Minibinder design against an Actinomycetes DUF59 domain-containing protein

Target sequence: MPSVDLDEQKALDVALGGLVLRELSEDDGVAHLTIEIGRSGLPCVTVTSGTRPLMLPSDELLEAACRLADAHERAGTGLTGAAYRFEKQPSGRWSMAGDFTYAG

Starting binder sequence: SSLKIYDAEWKDANGKTHYATLYVKLNDDGNIESFYFEEDKDGADDEVVEFESVDGKVTLTPREN

Co-folded model of the target and the binder:
Amino acid sequence: MPSVDLDEQKALDVALGGLVLRELSEDDGVAHLTIEIGRSGLPCVTVTSGTRPLMLPSDELLEAACRLADAHERAGTGLTGAAYRFEKQPSGRWSMAGDFTYAG
Amino acid sequence: SSLKIYDAEWKDANGKTHYATLYVKLNDDGNIESFYFEEDKDGADDEVVEFESVDGKVTLTPREN
């Protein structure tokens, strides 16, 4: 069964997470990144935070989303969406959770 | 699906090594269904963004049960 290696998937996730968190204000404690991949293979990227209900994705974030889509296209996984949730922990460090959807 | 736990390690742009715990659910095809990822405390509180990897590499070591 074709799949994206977990090491590669985590590297893509870490790159995406860093690009989102870099853009947050000090007052943010939550953020969401949604990547939707249509039949064309082009990702649609949406970013929100607790202080900003709609953020413009940076060029770097869009490029990282394309790398995610490309990795899954090359592996033939049928990925249709990725939803990331970021939460600031009491320690001041951030957690990241992800949920993935596939054609099928 | 199956639940897997990994120790994750990567370097940021400043050369600092980061450690995290990764919880992963894989679907029956072996593709990632969901994950939860939290950077391990290194003994100091700070507000630095911790998810950047300078070489695009994250090393995963399976945790034994």

Nothing was tested at the bench: all structures and effects on binding are model predictions.

Step 1. The mutations were F35L and L60Y. Binder F35, on strand 3, lay against target D13, Y84, M96, A97, G98 and F100, while L60, on strand 4, touched target helix residues L6, D7 and K10. The variant was predicted to bind far less strongly than the starting design. It had no reliable pose, so the cause was unclear.

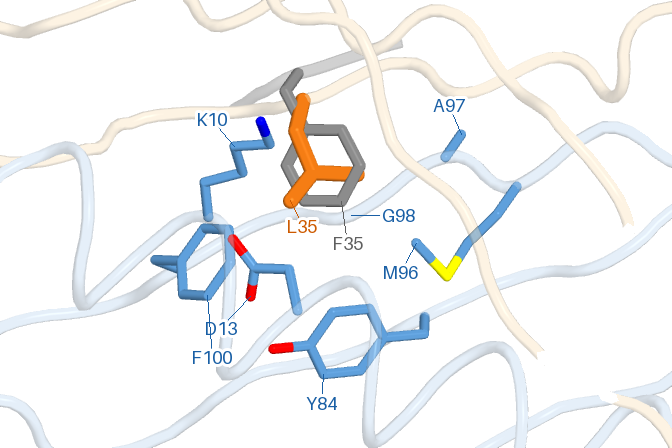
F35L near target D13, Y84, M96 and F100, with the old side chain gray, the new one orange and target residues blue. Each close-up shows one of several predicted models, with close polar atoms joined by dashes; the text follows the consensus of the predictions, so the two can differ.

Step 2. F35T was paired with F51K, in a loop where the phenylalanine contacted target G17, L21 and W94 to M96. Predicted binding deteriorated sharply from the starting design. No dependable pose emerged, possibly because two largely nonpolar patches lost their aromatic partners at once.

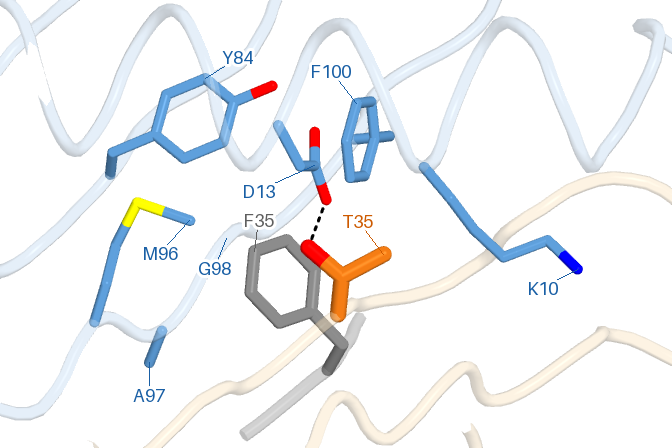
F35T with target D13, Y84, M96 and F100.

Step 3. F37L and E50P came next. Binder F37, on strand 3, touched target V14 and M96, and loop residue E50 had no lasting contact. Predicted binding was better than that of the starting design, and both mutations were kept. L37 retained the backbone hydrogen bond to target M96 but lost the packing, P50 grazed target L21, and binder E52 lost its salt bridge to target R22. These contacts did not explain the gain, though proline may have stiffened the loop.

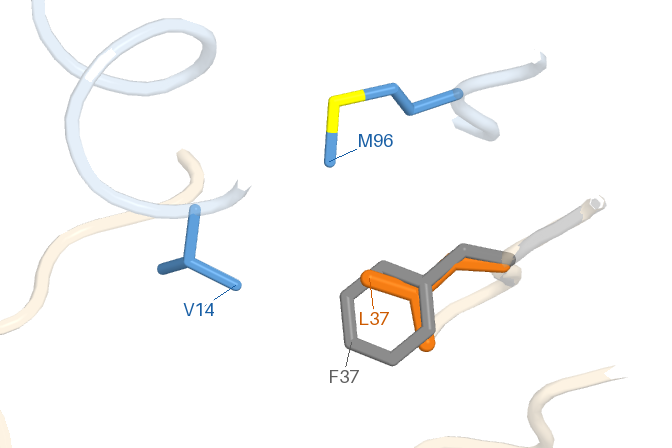
F37L with target V14 and M96.

Step 4. Y6R replaced a strand 1 tyrosine resting on target L6, and E39N a strand 3 glutamate that by now only brushed target R93 and W94. The variant was predicted to bind much less strongly than the best design so far. Its pose was uncertain. Putting a charge beside a leucine, or removing an acid near an arginine, could have been responsible.

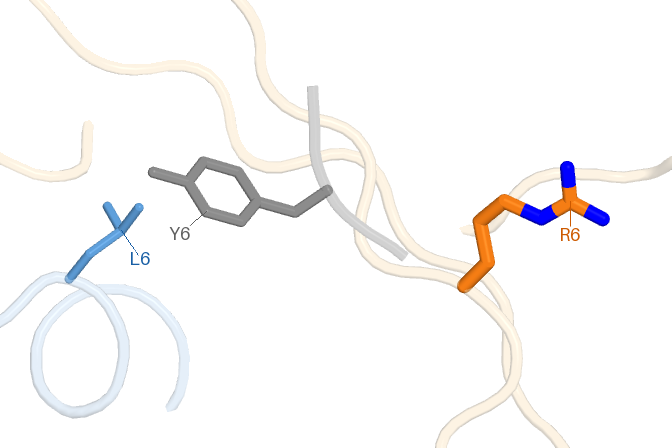
Y6R near target L6, with the variant overlaid on the earlier design's pose.

Step 5. F35I and L60Q changed the two positions from step 1, with F35 now also touching target K10. Modelled binding fell far below that of the best design so far. The pose shifted, I35 lost its packing on target K10, M96 and A97, and Q60 made no stable contact. Polar glutamine was probably a poor substitute for leucine against the helix, although I35 may have contributed.

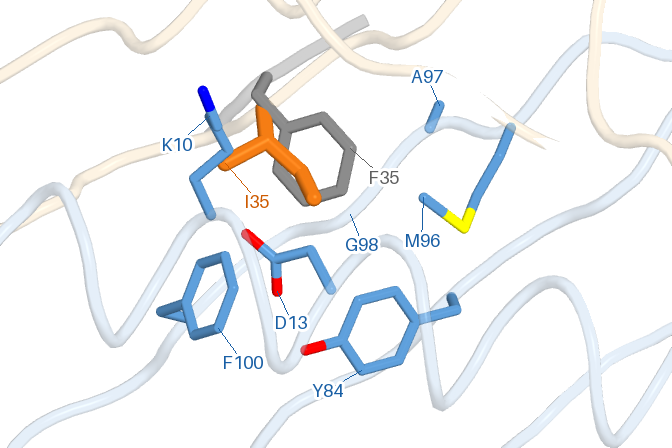
F35I with target K10, M96, A97 and F100.

Step 6. W10F, at a strand 1 residue touching target V14, accompanied L60H, at the leucine facing target L6, D7 and K10. Predicted binding was much worse than that of the best design so far. The smaller F10 no longer reached target V14 consistently, and H60 hydrogen-bonded to target D7 but lost K10. The new bond apparently could not make up for reduced packing along the helix.

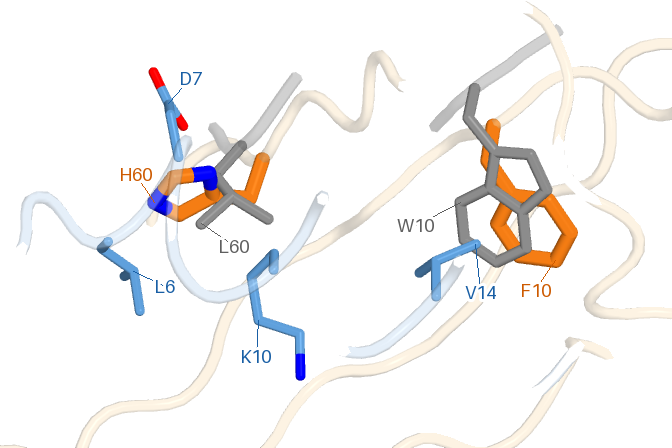
L60H and W10F with target L6, D7, K10 and V14.

Step 7. L22A shortened a strand 2 residue touching target K10, and A44M lengthened a loop residue that scarcely reached target R93. The variant was predicted to bind more strongly than the best design so far, and both mutations were carried forward. A22 lost its contact, while M44 settled against target R93. Flexible methionine may have suited the arginine's hydrocarbon stem, but neither mutation was tried alone.

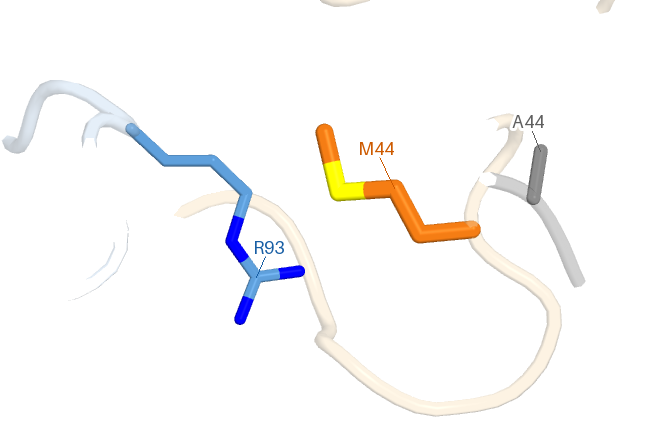
A44M with target R93.

Step 8. F35L returned, at the residue spanning the target's helix and strands, this time with M44I, at the methionine on target R93. Predicted binding deteriorated relative to the best design so far. L35 lost target K10 and Y84, while I44 stayed on target R93 and added a hydrogen bond involving the backbone. Leucine may have filled the site less well. The drop was milder than in step 1, hinting that L60Y had mattered there, although the backgrounds differed.

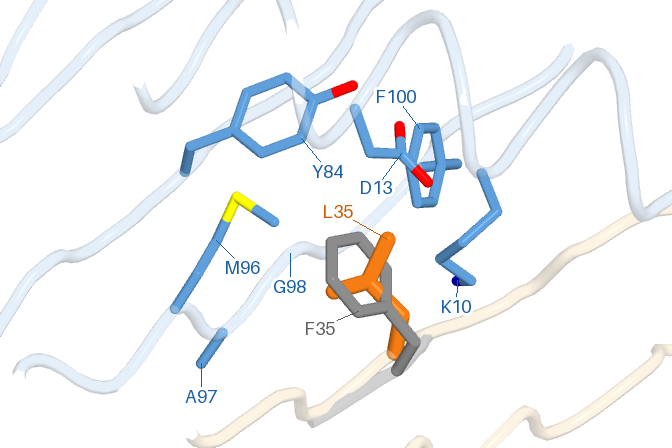
F35L with target K10, Y84, M96 and F100.

Step 9. F35S removed the same broadly packed ring, and L37I changed a residue held to target M96 by its backbone. Predicted binding was on par with that of the best design so far, which remained unchanged. S35 kept the backbone bond to target G98 and hydrogen-bonded to target K10, while I37 packed on target M96. These additions may have offset the lost packing, so a ring at 35 did not appear indispensable.

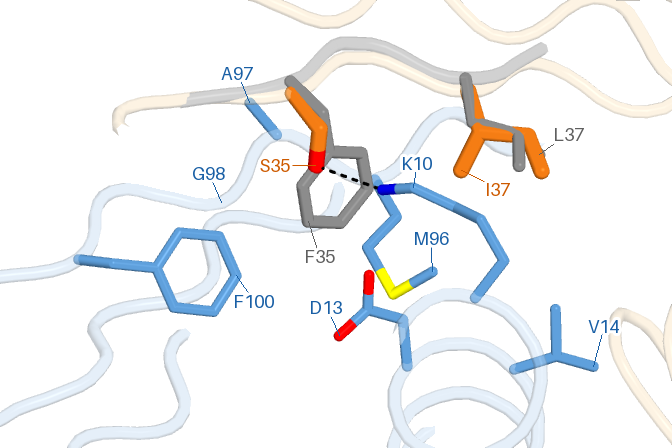
F35S and L37I with target K10, V14, M96 and G98.

Step 10. F35I was tried at that position with Y36D, whose strand 3 tyrosine lay on target S95. The variant was predicted to bind far less strongly than the best design so far. It could not be placed with confidence. Aspartate is a poor strand former and may have disturbed pairing with the target, but I35 could equally have been at fault.

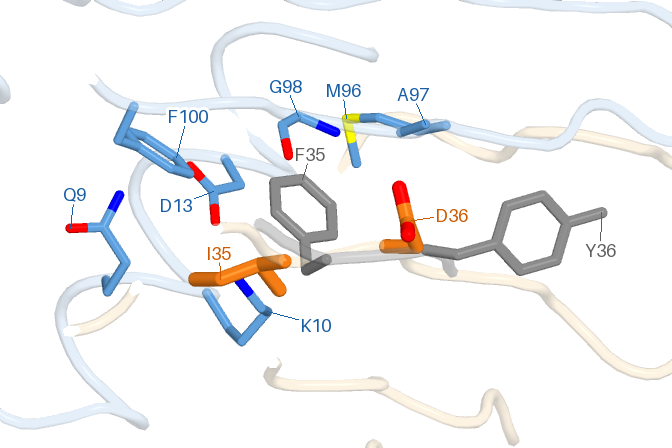
F35I and Y36D near target D13, M96, G98 and F100, with the variant overlaid on the earlier design's pose.

Step 11. I32M changed a loop residue that touched target Q9 and F100 and made a backbone hydrogen bond with target Y102. With it came L60K, opposite target L6, D7 and K10. Computed binding deteriorated greatly against the best design so far. M32 preserved its contacts, whereas K60 held none. Suspicion therefore fell on lysine, whose charge would sit poorly near target L6 and K10.

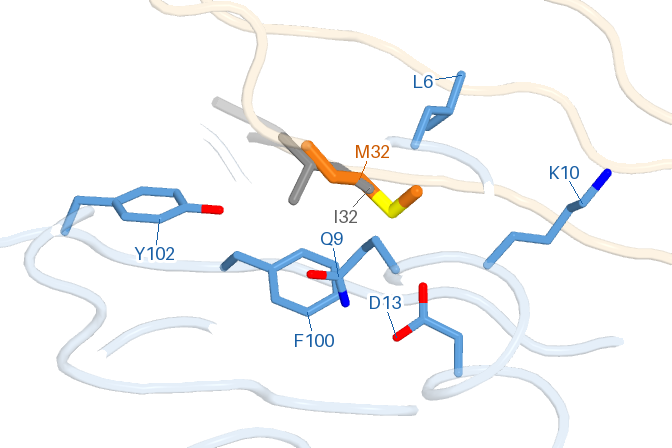
I32M with target Q9, F100 and Y102.

Step 12. I32P altered the same residue beside target Q9, F100 and Y102, and S53N a loop residue that skimmed target V14. Predicted binding was better than that of the best design so far, and both were adopted. Each position kept its contacts, while binder N31 gained hydrogen bonds to the backbone of target P2 and V4 and packed on target S3. A few contacts elsewhere lapsed, including binder Y6 with target L6. Proline may have held the loop in a shape suited to the target's N-terminus.

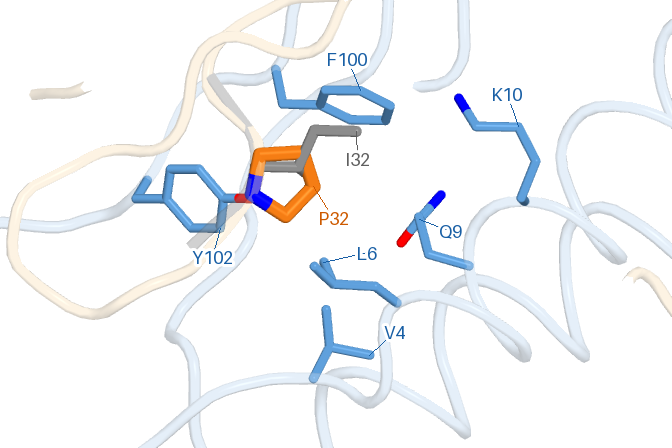
I32P with target V4, Q9, F100 and Y102.

Step 13. E33K, at a strand 3 residue paired through its backbone with target F100, was combined with L60N, at the leucine on the target helix. The variant was predicted to bind much less strongly than the best design so far. K33 maintained the pairing, but N60 lost touch with target L6, D7 and K10. Losing leucine again seemed the likelier cause, though the charge reversal could have added to it.

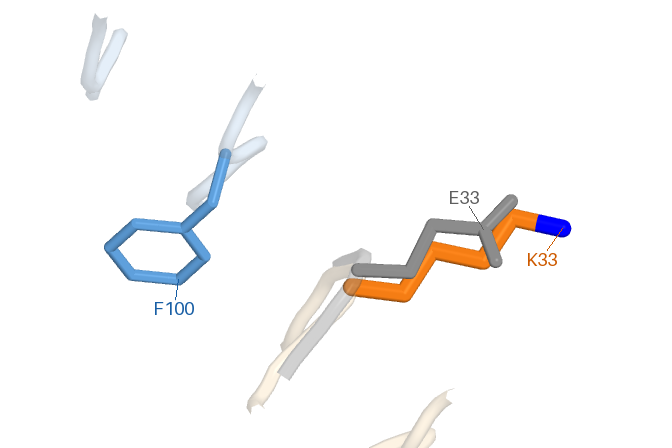
E33K with target F100.

Step 14. P32I and L37F restored two starting residues. Binder P32 touched target Q9 and F100, and L37 now touched target K10. Predicted binding deteriorated compared with the best design so far. F37 regained packing on target V14 and M96, but binder N31 lost its bond to target V4. This fitted the proposed role of proline and suggested that at least one of P32 and L37 had been helping.

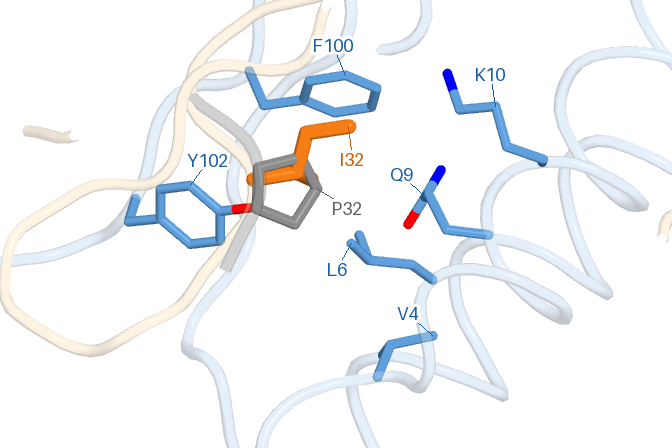
P32I with target V4, Q9, F100 and Y102.

Step 15. H18R, on strand 2, and E47A, in a loop, changed residues with no persistent target contact. Predicted binding was better than that of the best design so far, and both were retained. Neither new residue engaged the target, although binder E38 picked up contacts with target Q89 and S95. Any benefit was presumably indirect, perhaps from making the binder less negative toward an acidic target.

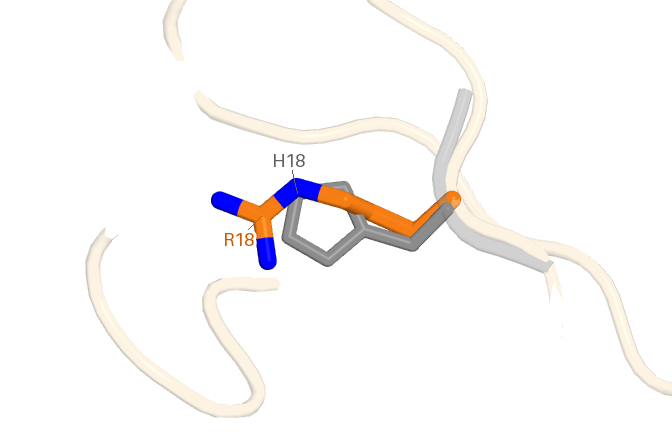
H18R, with no target residue near enough to be drawn.

Step 16. V24A trimmed a strand 2 residue that lightly touched target K10, and K41L replaced a loop residue at the fringe of target R93. The variant was predicted to bind far less strongly than the best design so far. L41 packed on target R93, but A24 had no regular contact and binder L60 lost target D7. The smaller alanine may have loosened the packing that positioned L60.

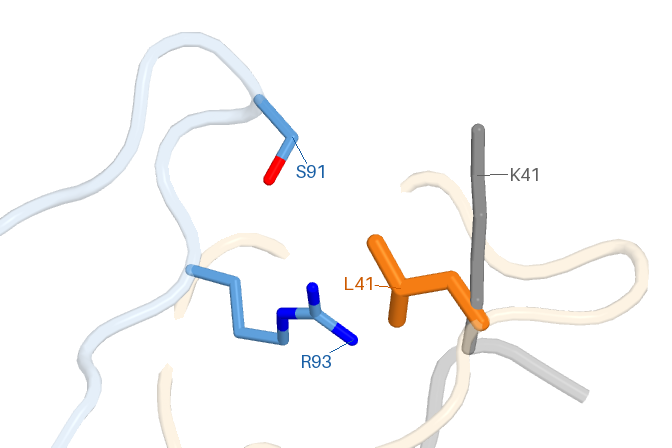
K41L with target S91 and R93.

The best design overall came from step 15 and carried H18R, L22A, I32P, F37L, A44M, E47A, E50P and S53N. It had a confidently modelled interface and was predicted to bind far better than the starting design.

Final binder sequence: SSLKIYDAEWKDANGKTRYATAYVKLNDDGNPESFYLEEDKDGMDDAVVPFENVDGKVTLTPREN

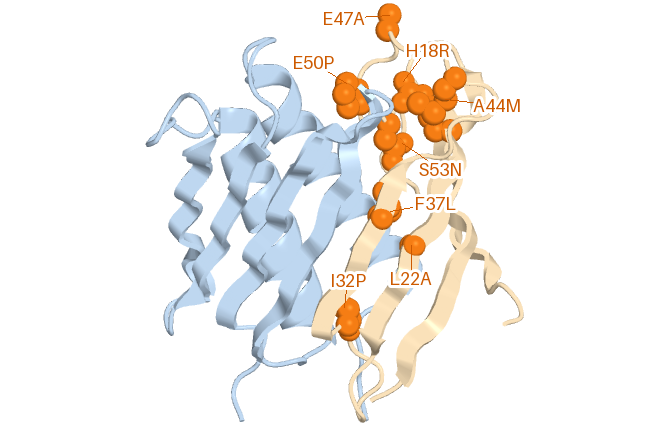
The final complex, with the target pale blue, the binder pale orange and side chains that differ from the start as orange spheres.

The predictions favored a binder that paired with the target's strand, through backbone bonds from E33, F35 and L37 to target F100, G98 and M96, while covering the neighboring helix with nonpolar side chains. Binder L60 lay on target L6, D7 and K10, W10 and V58 on target V14, and P50 and F51 on target L21 and W94. Phenylalanine was the preferred residue at 35, although serine held level alongside I37. Proline at 32 with asparagine at 31 suited the target's N-terminal end.

Because mutations always came in pairs, individual preferences remained inferences. The clearest thing to avoid was replacing L60: tyrosine, glutamine, histidine, lysine and asparagine all accompanied large predicted losses. The predictions also argued, less firmly, against shrinking W10 or V24, putting leucine, isoleucine or threonine at 35, or placing charges at 6, 36 or 51.